# Fitting a nanobody to a DUF6898 protein

How does a binder grip a surface where greasy side chains sit right beside charges? The target here, a DUF6898 domain-containing protein from a Rhodospirillales bacterium, offers strands that mix glutamates with aromatic and aliphatic residues, next to a proline-bearing loop. Covering the nonpolar patches means displacing water from their polar neighbours too.

Target sequence: MEYKNVKLRKVYFEFHQVGRARKCVAIDPITGREITMVCAPGYSVSALKKMAARKLAYVIWKDREKRRQT

Starting nanobody: QVQLVESGGGSVQAGGSLRLSCAASGYTSSIIRLGWFRQAPGKEREGVAALIVKIGETYYADSVKGRFTVSLDNAKNTVYLQMNSLKPEDTALYYCAALARFDLGGGGFVSKTYWGQGTQVTVSA

Folding the sequences together gives this model.
């Protein structure tokens, strides 16, 4: 997938308890883009970070693709 | 609301230095990320340098690493961009930007990015 070519060198993560749900926030400091992901139960922190980082990379890729098609 | 006011732009010859300032006011305790973007004519706006307030970590685009330094004066709510060894390709409109996050009742967050008006940096050969 082309969004796999989005390189995220350092991503800032936060984990928040929001009622009964846990959420992971991932921010790419350079682009300023952020996403929030609901944390599925049964995953390690490392796995959740990877999942959140992939979602963030996809959002960044989509932003770039939108600009290239205009 | 967060308000951002940039200053310090100007013209300089290649090899010179400039320091940009960005004073933040309003809900400054809600700011997660303070940073700098730039946009040259005919190009996309790009991130230059950023700081994550809670942890004090700084981040730089590859094109400016080693030449630019971002810093924060928490007492003044002011972020700086020290730009050294300037090149003509650094010519752009430089924007300060703040990512702020606000808690909603009922378990959600809302985030918003606030932008300054920009300050022009021109580097002549």
């Amino acid at each position: 997938m082309e969004y796999k070519n989005v390189k995220l060198r350092k991503v800032y993560f936060e984990f928040h308890q929001v009622g009964r749900a846990r959420k992971c926030v991932a921010i790419d400091p350079i682009t300023g883009r952020e996403i929030t992901m609901v944390c599925a139960p049964g995953y390690s922190v490392s796995a959740l970070k990877k999942m959140a980082a992939r979602k963030l990379a996809y959002v960044i890729w989509k932003d770039r693709e939108k600009r290239r098609q205009t | 609301q967060v308000q951002l006011v940039e200053s310090g732009g100007g013209s300089v010859q290649a090899g010179g230095s400039l320091r940009l300032s960005c004073a933040a006011s309003g809900y400054t305790s809600s700011i997660i990320r303070l940073g700098w973007f730039r946009q040259a004519p005919g190009k996309e706006r790009e991130g230059v340098a950023a700081l994550i307030v809670k942890i004090g970590e700084t981040y730089y685009a590859d094109s400016v690493k080693g030449r630019f330094t971002v810093s924060l004066d928490n007492a003044k709510n002011t972020v700086y961009l020290q730009m050294n060894s300037l090149k003509p390709e650094d010519t752009a409109l430089y924007y300060c930007a703040a990512l702020a996050r606000f808690d909603l009742g009922g378990g959600g967050f809302v985030s918003k990015t606030y932008w300054g008006q920009g300050t022009q940096v021109t580097v002549s050969a």

Every structure and binding effect here is computed, not measured. Numbering runs sequentially along each chain, not by an antibody scheme. Each step changes the best nanobody so far, called the reference.

## I32→V

Problem: True or false: I32→V is predicted to bind less tightly than the starting design.

Solution: False; predicted binding is roughly equal. This CDR1 isoleucine only grazes target I27, and the smaller valine still brushes it, along with target E14. The start remains the reference.

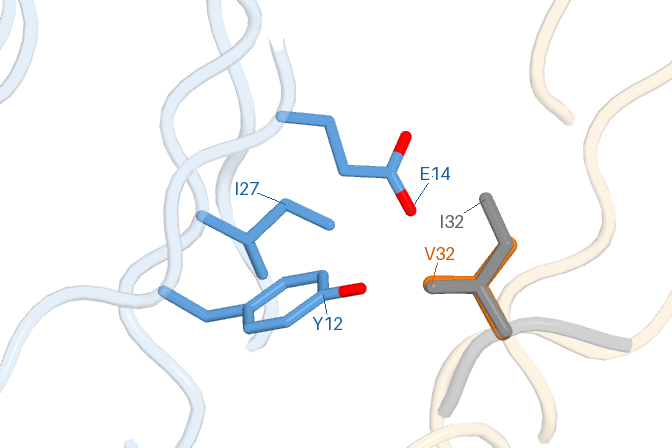
I32→V near target Y12, E14 and I27, with the old side chain gray, the new one orange and target residues blue. Each close-up shows one of several predicted models, with close polar atoms joined by dashes; the discussion ignores those that don't recur across predictions.

## K54→F

Problem: Is K54→F predicted to be a stronger binder or a weaker one?

Solution: A far weaker one, in the prediction. The CDR2 lysine lightly touches target Y12 and E14; with phenylalanine, no reliable complex emerges. Losing a positive charge near the glutamate may contribute.

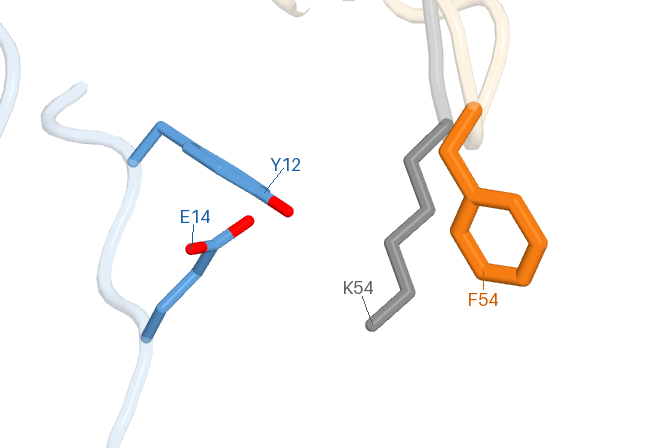
K54→F laid onto the reference pose, beside target Y12 and E14.

## I32→V + R33→K + I55→V + Y59→L

Problem: Does this variant hold the target more tightly?

Solution: Seemingly not; its predicted grip loosens sharply. In the reference, binder R33 hydrogen-bonds to the backbone of target P29, binder I55 rests on target Y12, and binder Y59 covers target K10, P29 and I30. The smaller replacements may fall short, but the variant's placement is too uncertain to tell.

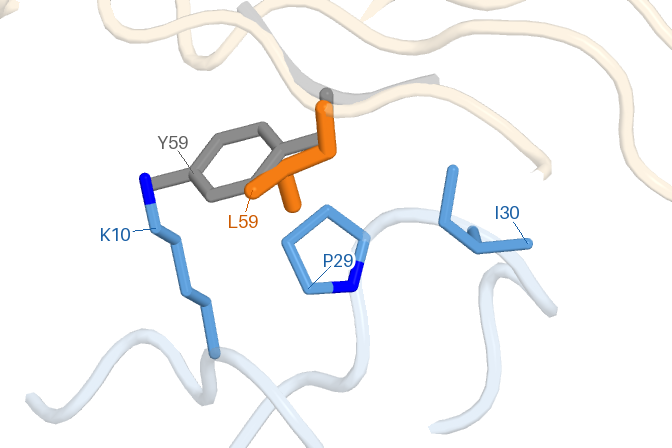
Y59→L laid onto the reference pose, with target K10, P29 and I30.

## R33→F + A50→H + K54→R + G108→E

Problem: True or false: this combination is expected to bind less tightly than the reference.

Solution: True; expected binding is much weaker, with no dependable docking. Binder R33 and A50 originally both meet target P29, while binder K54 and G108 are peripheral. Phenylalanine cannot donate arginine's hydrogen bond, and histidine may crowd the proline, though neither effect is isolated.

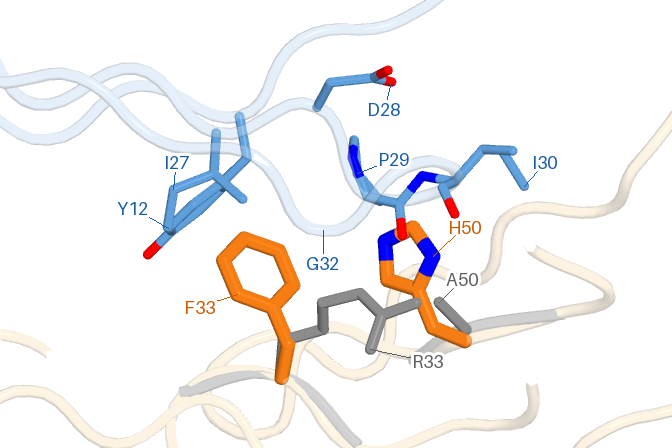
R33→F + A50→H laid onto the reference pose, with target Y12, I27, D28, P29, I30 and G32.

## I32→L

Problem: Which better describes I32→L: stronger than the reference, or weaker?

Solution: Much weaker, as modelled. The nanobody no longer settles convincingly on the target, which isoleucine's faint contact with target I27 does not explain. Since valine is tolerated, branching close to the backbone may help shape CDR1.

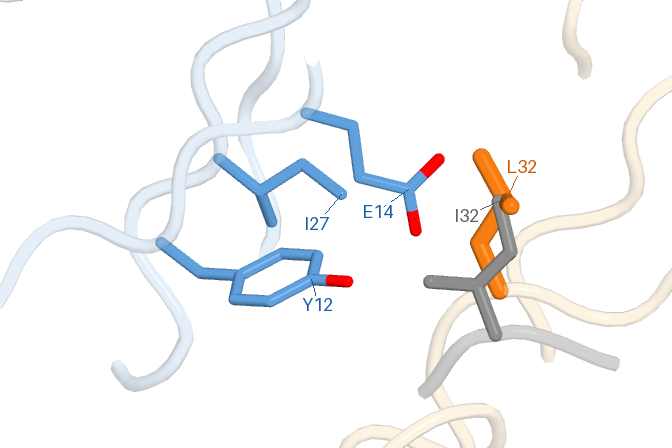
I32→L beside target Y12, E14 and I27.

## K54→R + R101→K + G107→Y + F109→L

Problem: Do these changes tighten the nanobody's hold?

Solution: Seemingly not; the predicted hold is far looser, and the binding geometry uncertain. In the reference CDR3, R101 forms a salt bridge with target E14 and a hydrogen bond to target H16, while F109 lies against target H16 and V18. Disturbing either could hurt, although the changes at the lightly touching binder K54 and G107 cannot be cleared.

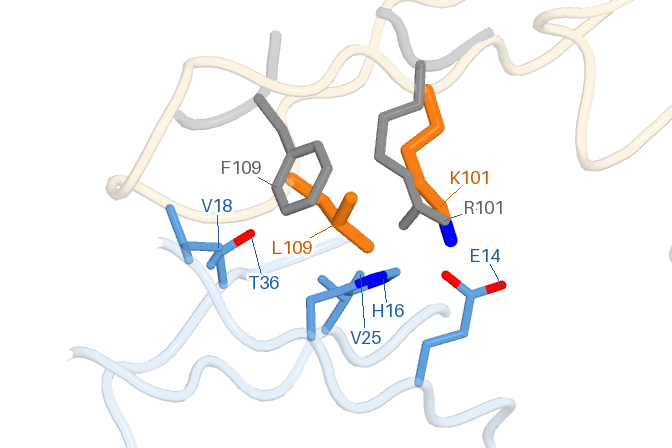
R101→K + F109→L laid onto the reference pose, with target E14, H16, V18, V25 and T36.

## G107→Q

Problem: True or false: G107→Q weakens predicted binding.

Solution: False; the prediction is about level. Glycine and glutamine both just skim target V18, so this CDR3 position seems to have room for a side chain without benefiting from this one. The reference keeps glycine.

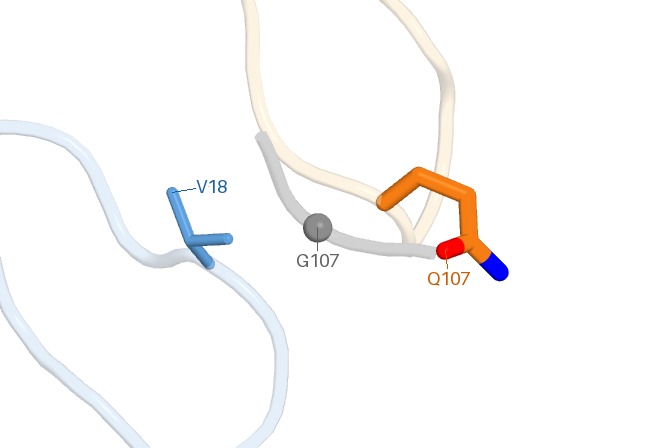
G107→Q beside target V18.

## R101→H

Problem: Should we expect R101→H to bind more strongly or more weakly?

Solution: Far more weakly, by the prediction. Arginine's links to target E14 and H16 give way to an uncertain complex. Histidine is shorter and mostly neutral, probably making it a poor partner for the glutamate.

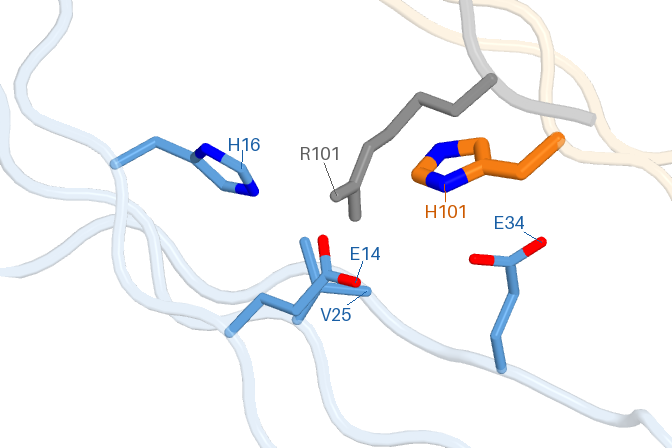
R101→H with target E14, H16, V25 and E34.

## D103→P

Problem: Does D103→P hold on more tightly?

Solution: Seemingly not; its modelled grip stays similar. Neither residue makes lasting contact with the target, and CDR3 apparently accommodates the rigid proline. The change is not kept.

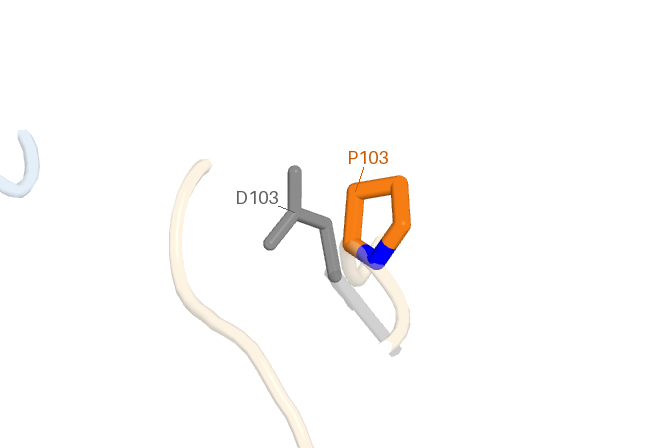
Close-up of D103→P in the nanobody.

## R33→S + A50→V + L99→M + F109→H

Problem: True or false: this variant is predicted to bind less tightly than the reference.

Solution: True, and the predicted loss is large. The original residues all press against the target: R33 and A50 at its P29, L99 at its I27, and F109 at its H16 and V18. With all of them altered and no trustworthy complex to inspect, the cause stays open.

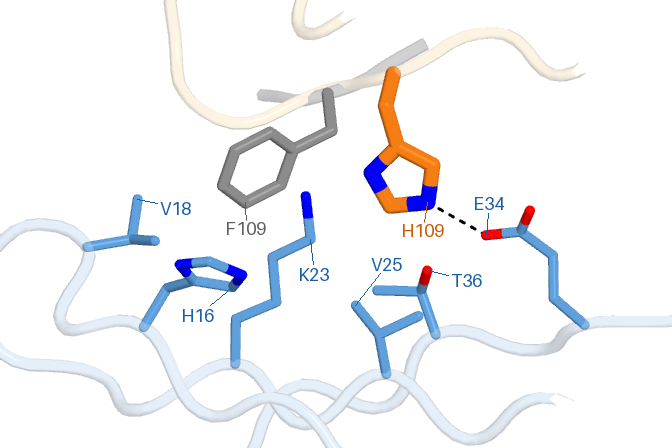
F109→H with target H16, V18, K23, V25, E34 and T36.

## R101→K

Problem: Does R101→K alone make a stronger binder or a weaker one?

Solution: A much weaker one, as computed, with no clear docking arrangement. Lysine keeps the positive charge, so charge alone seems insufficient. Arginine's longer reach and flat guanidinium group may be what let it engage target E14 and H16 together.

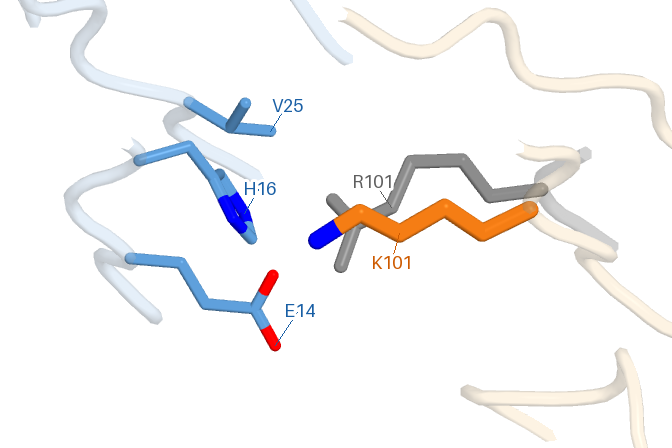
R101→K laid onto the reference pose, near target E14, H16 and V25.

## I32→A

Problem: Does I32→A grip the target more firmly?

Solution: Seemingly not; predicted binding drops steeply, and the pose becomes unreliable. The glancing contact with target I27 again explains little. Alanine, like leucine, lacks the beta branch shared by isoleucine and valine, which supports a role in loop shape.

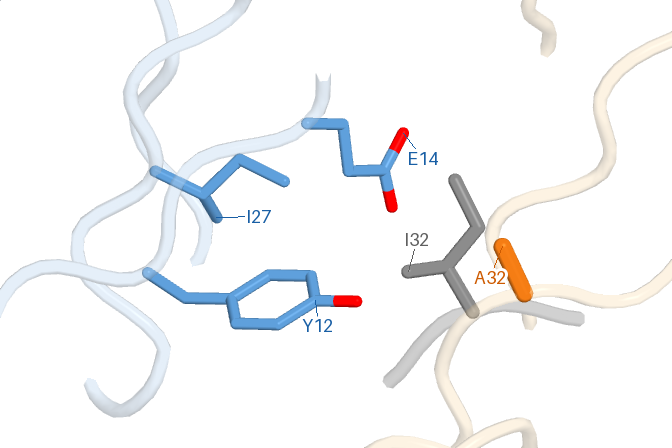
I32→A near target Y12, E14 and I27.

## R33→Y

Problem: True or false: R33→Y is expected to bind less tightly than the reference.

Solution: False; it is predicted to bind far more tightly and becomes the new reference. Like arginine, this CDR1 tyrosine hydrogen-bonds to the backbone of target P29 and nestles against target P29 and G32. Nearby, binder I52 loses its packing with target P29, and binder Y59 with target I30.

The contacts alone therefore do not explain the gain. Plausibly, a rigid ring fits the proline and glycine with less loss of flexibility, while its hydroxyl supplies the hydrogen bond without burying a charge.

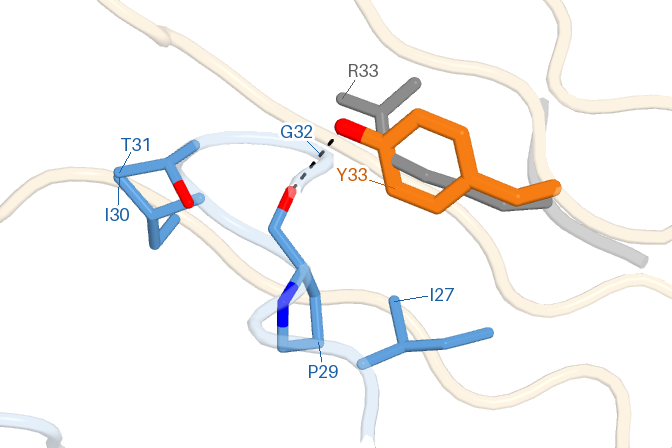
R33→Y with target I27, P29, I30, T31 and G32.

## S30→R + L99→K + D103→Y + G106→N

Problem: Which better describes this variant: stronger than the Y33 reference, or weaker?

Solution: Stronger, in the prediction, and all these changes are carried forward. Binder L99 leans on target I27 and E34. Lysine keeps the packing against E34, adds a salt bridge to it, and hydrogen-bonds to the backbone of target G32. A hydrocarbon stem with a charged tip appears well suited to this acidic spot.

Binder N106 gains a backbone-to-backbone hydrogen bond with target G19, where glycine had no steady contact. Binder Y103 now brushes target H16, and binder position 30 still makes no lasting contact. No single change can claim the gain.

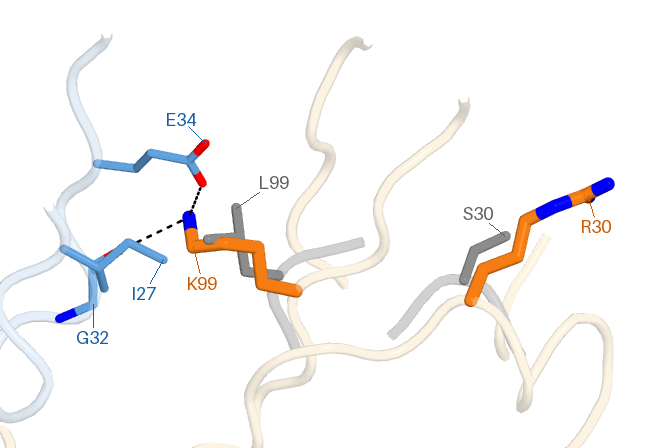
L99→K + S30→R, with target I27, G32 and E34.

## K54→Q + Y59→M + R101→S + N106→L

Problem: Does this combination hold on more tightly?

Solution: Seemingly not; its computed grip loosens greatly. In the current reference, binder R101 forms salt bridges with target E14 and E34, and serine loses them. Binder L106 drops the backbone bond to target G19, while binder Q54 stays marginal.

There are gains: binder M59 spreads onto target R9 and I30, binder Y33 reaches target I27, and binder R30 and E57 pair with target E14 and K10, respectively. These apparently cannot compensate. Given the earlier steps, losing R101 is the leading suspect.

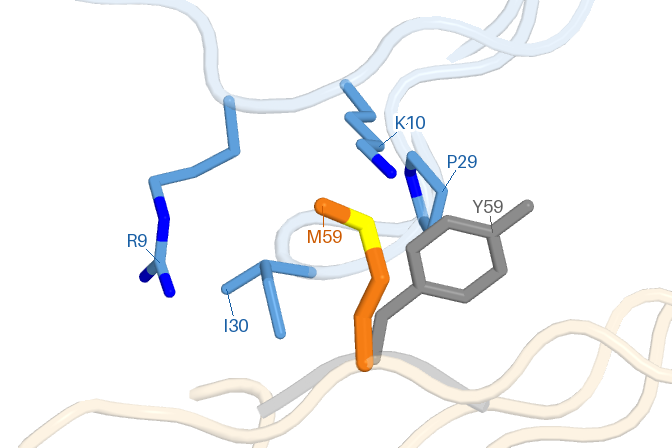
Y59→M with target R9, K10, P29 and I30.

## I55→L + Y59→L + R101→F + N106→D

Problem: True or false: these changes weaken predicted binding.

Solution: True; predicted binding is far weaker, and no credible complex forms. The leucines replace residues packed against target Y12, K10 and P29, and aspartate replaces the partner of target G19. Phenylalanine cannot reproduce arginine's salt bridges to target E14 and E34, a likely but unproven cause.

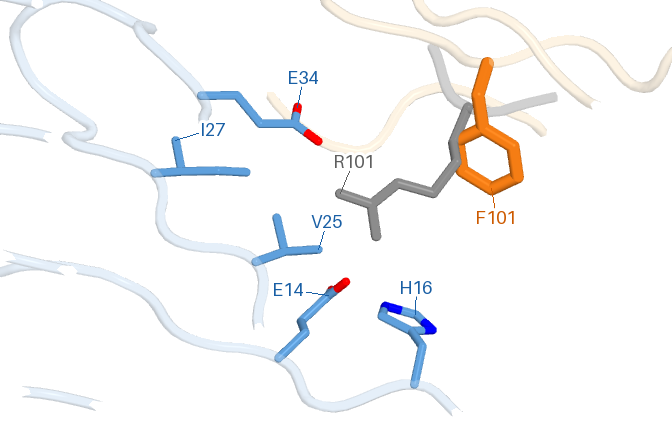
R101→F laid onto the reference pose, with target E14, H16, V25, I27 and E34.

## G107→L

Problem: Is G107→L a stronger binder than the reference, or a weaker one?

Solution: Neither; it is predicted to bind about equally and is not kept. Glycine grazes target Q17 and V18, and leucine only V18. Binder Y103 and F109 gain packing with target H16 and V18, respectively, but binder N106 loses its bond to target G19. These shifts may cancel.

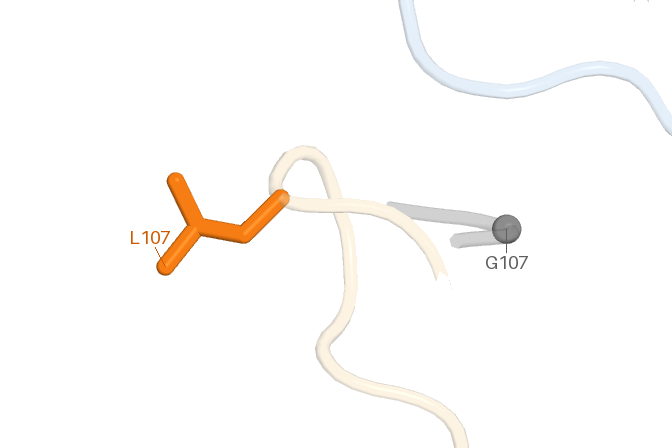
G107→L, with the reference nanobody laid onto the variant's pose.

## What this target wants

The best design carries S30→R + R33→Y + L99→K + D103→Y + G106→N. It is predicted to bind far better than the start, with a confidently modelled interface.

Final nanobody: QVQLVESGGGSVQAGGSLRLSCAASGYTSRIIYLGWFRQAPGKEREGVAALIVKIGETYYADSVKGRFTVSLDNAKNTVYLQMNSLKPEDTALYYCAAKARFYLGNGGFVSKTYWGQGTQVTVSA

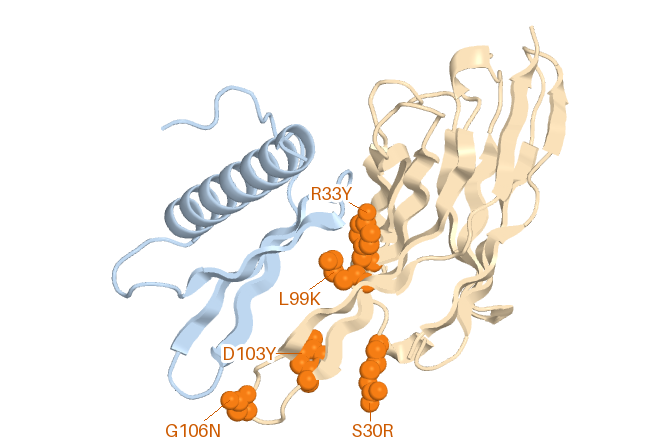
The final complex, with the target pale blue, the nanobody pale orange and side chains that differ from the start as orange spheres.

Against the target's proline loop, the predictions favor tyrosine at binder position 33, a ring that can also donate a hydrogen bond. Binder F37, A50 and Y59 pack around the same loop, while the aliphatic I52 and I55 cover target Y12.

Over the strands, they favor positive partners for target E14 and E34: arginine specifically at binder position 101 and, less certainly, lysine at 99. Binder F109 supplies an aromatic face for target H16 and V25, and binder N106 and S111 add hydrogen bonds. Framework E44 and D62 pair with target R67 and R9.

The predictions argue against replacing binder R101, even with lysine, putting phenylalanine at 54, or giving up the beta-branched residue at 32. Binder positions 103 and 107 look more forgiving, though no lone change tried at either improves predicted binding.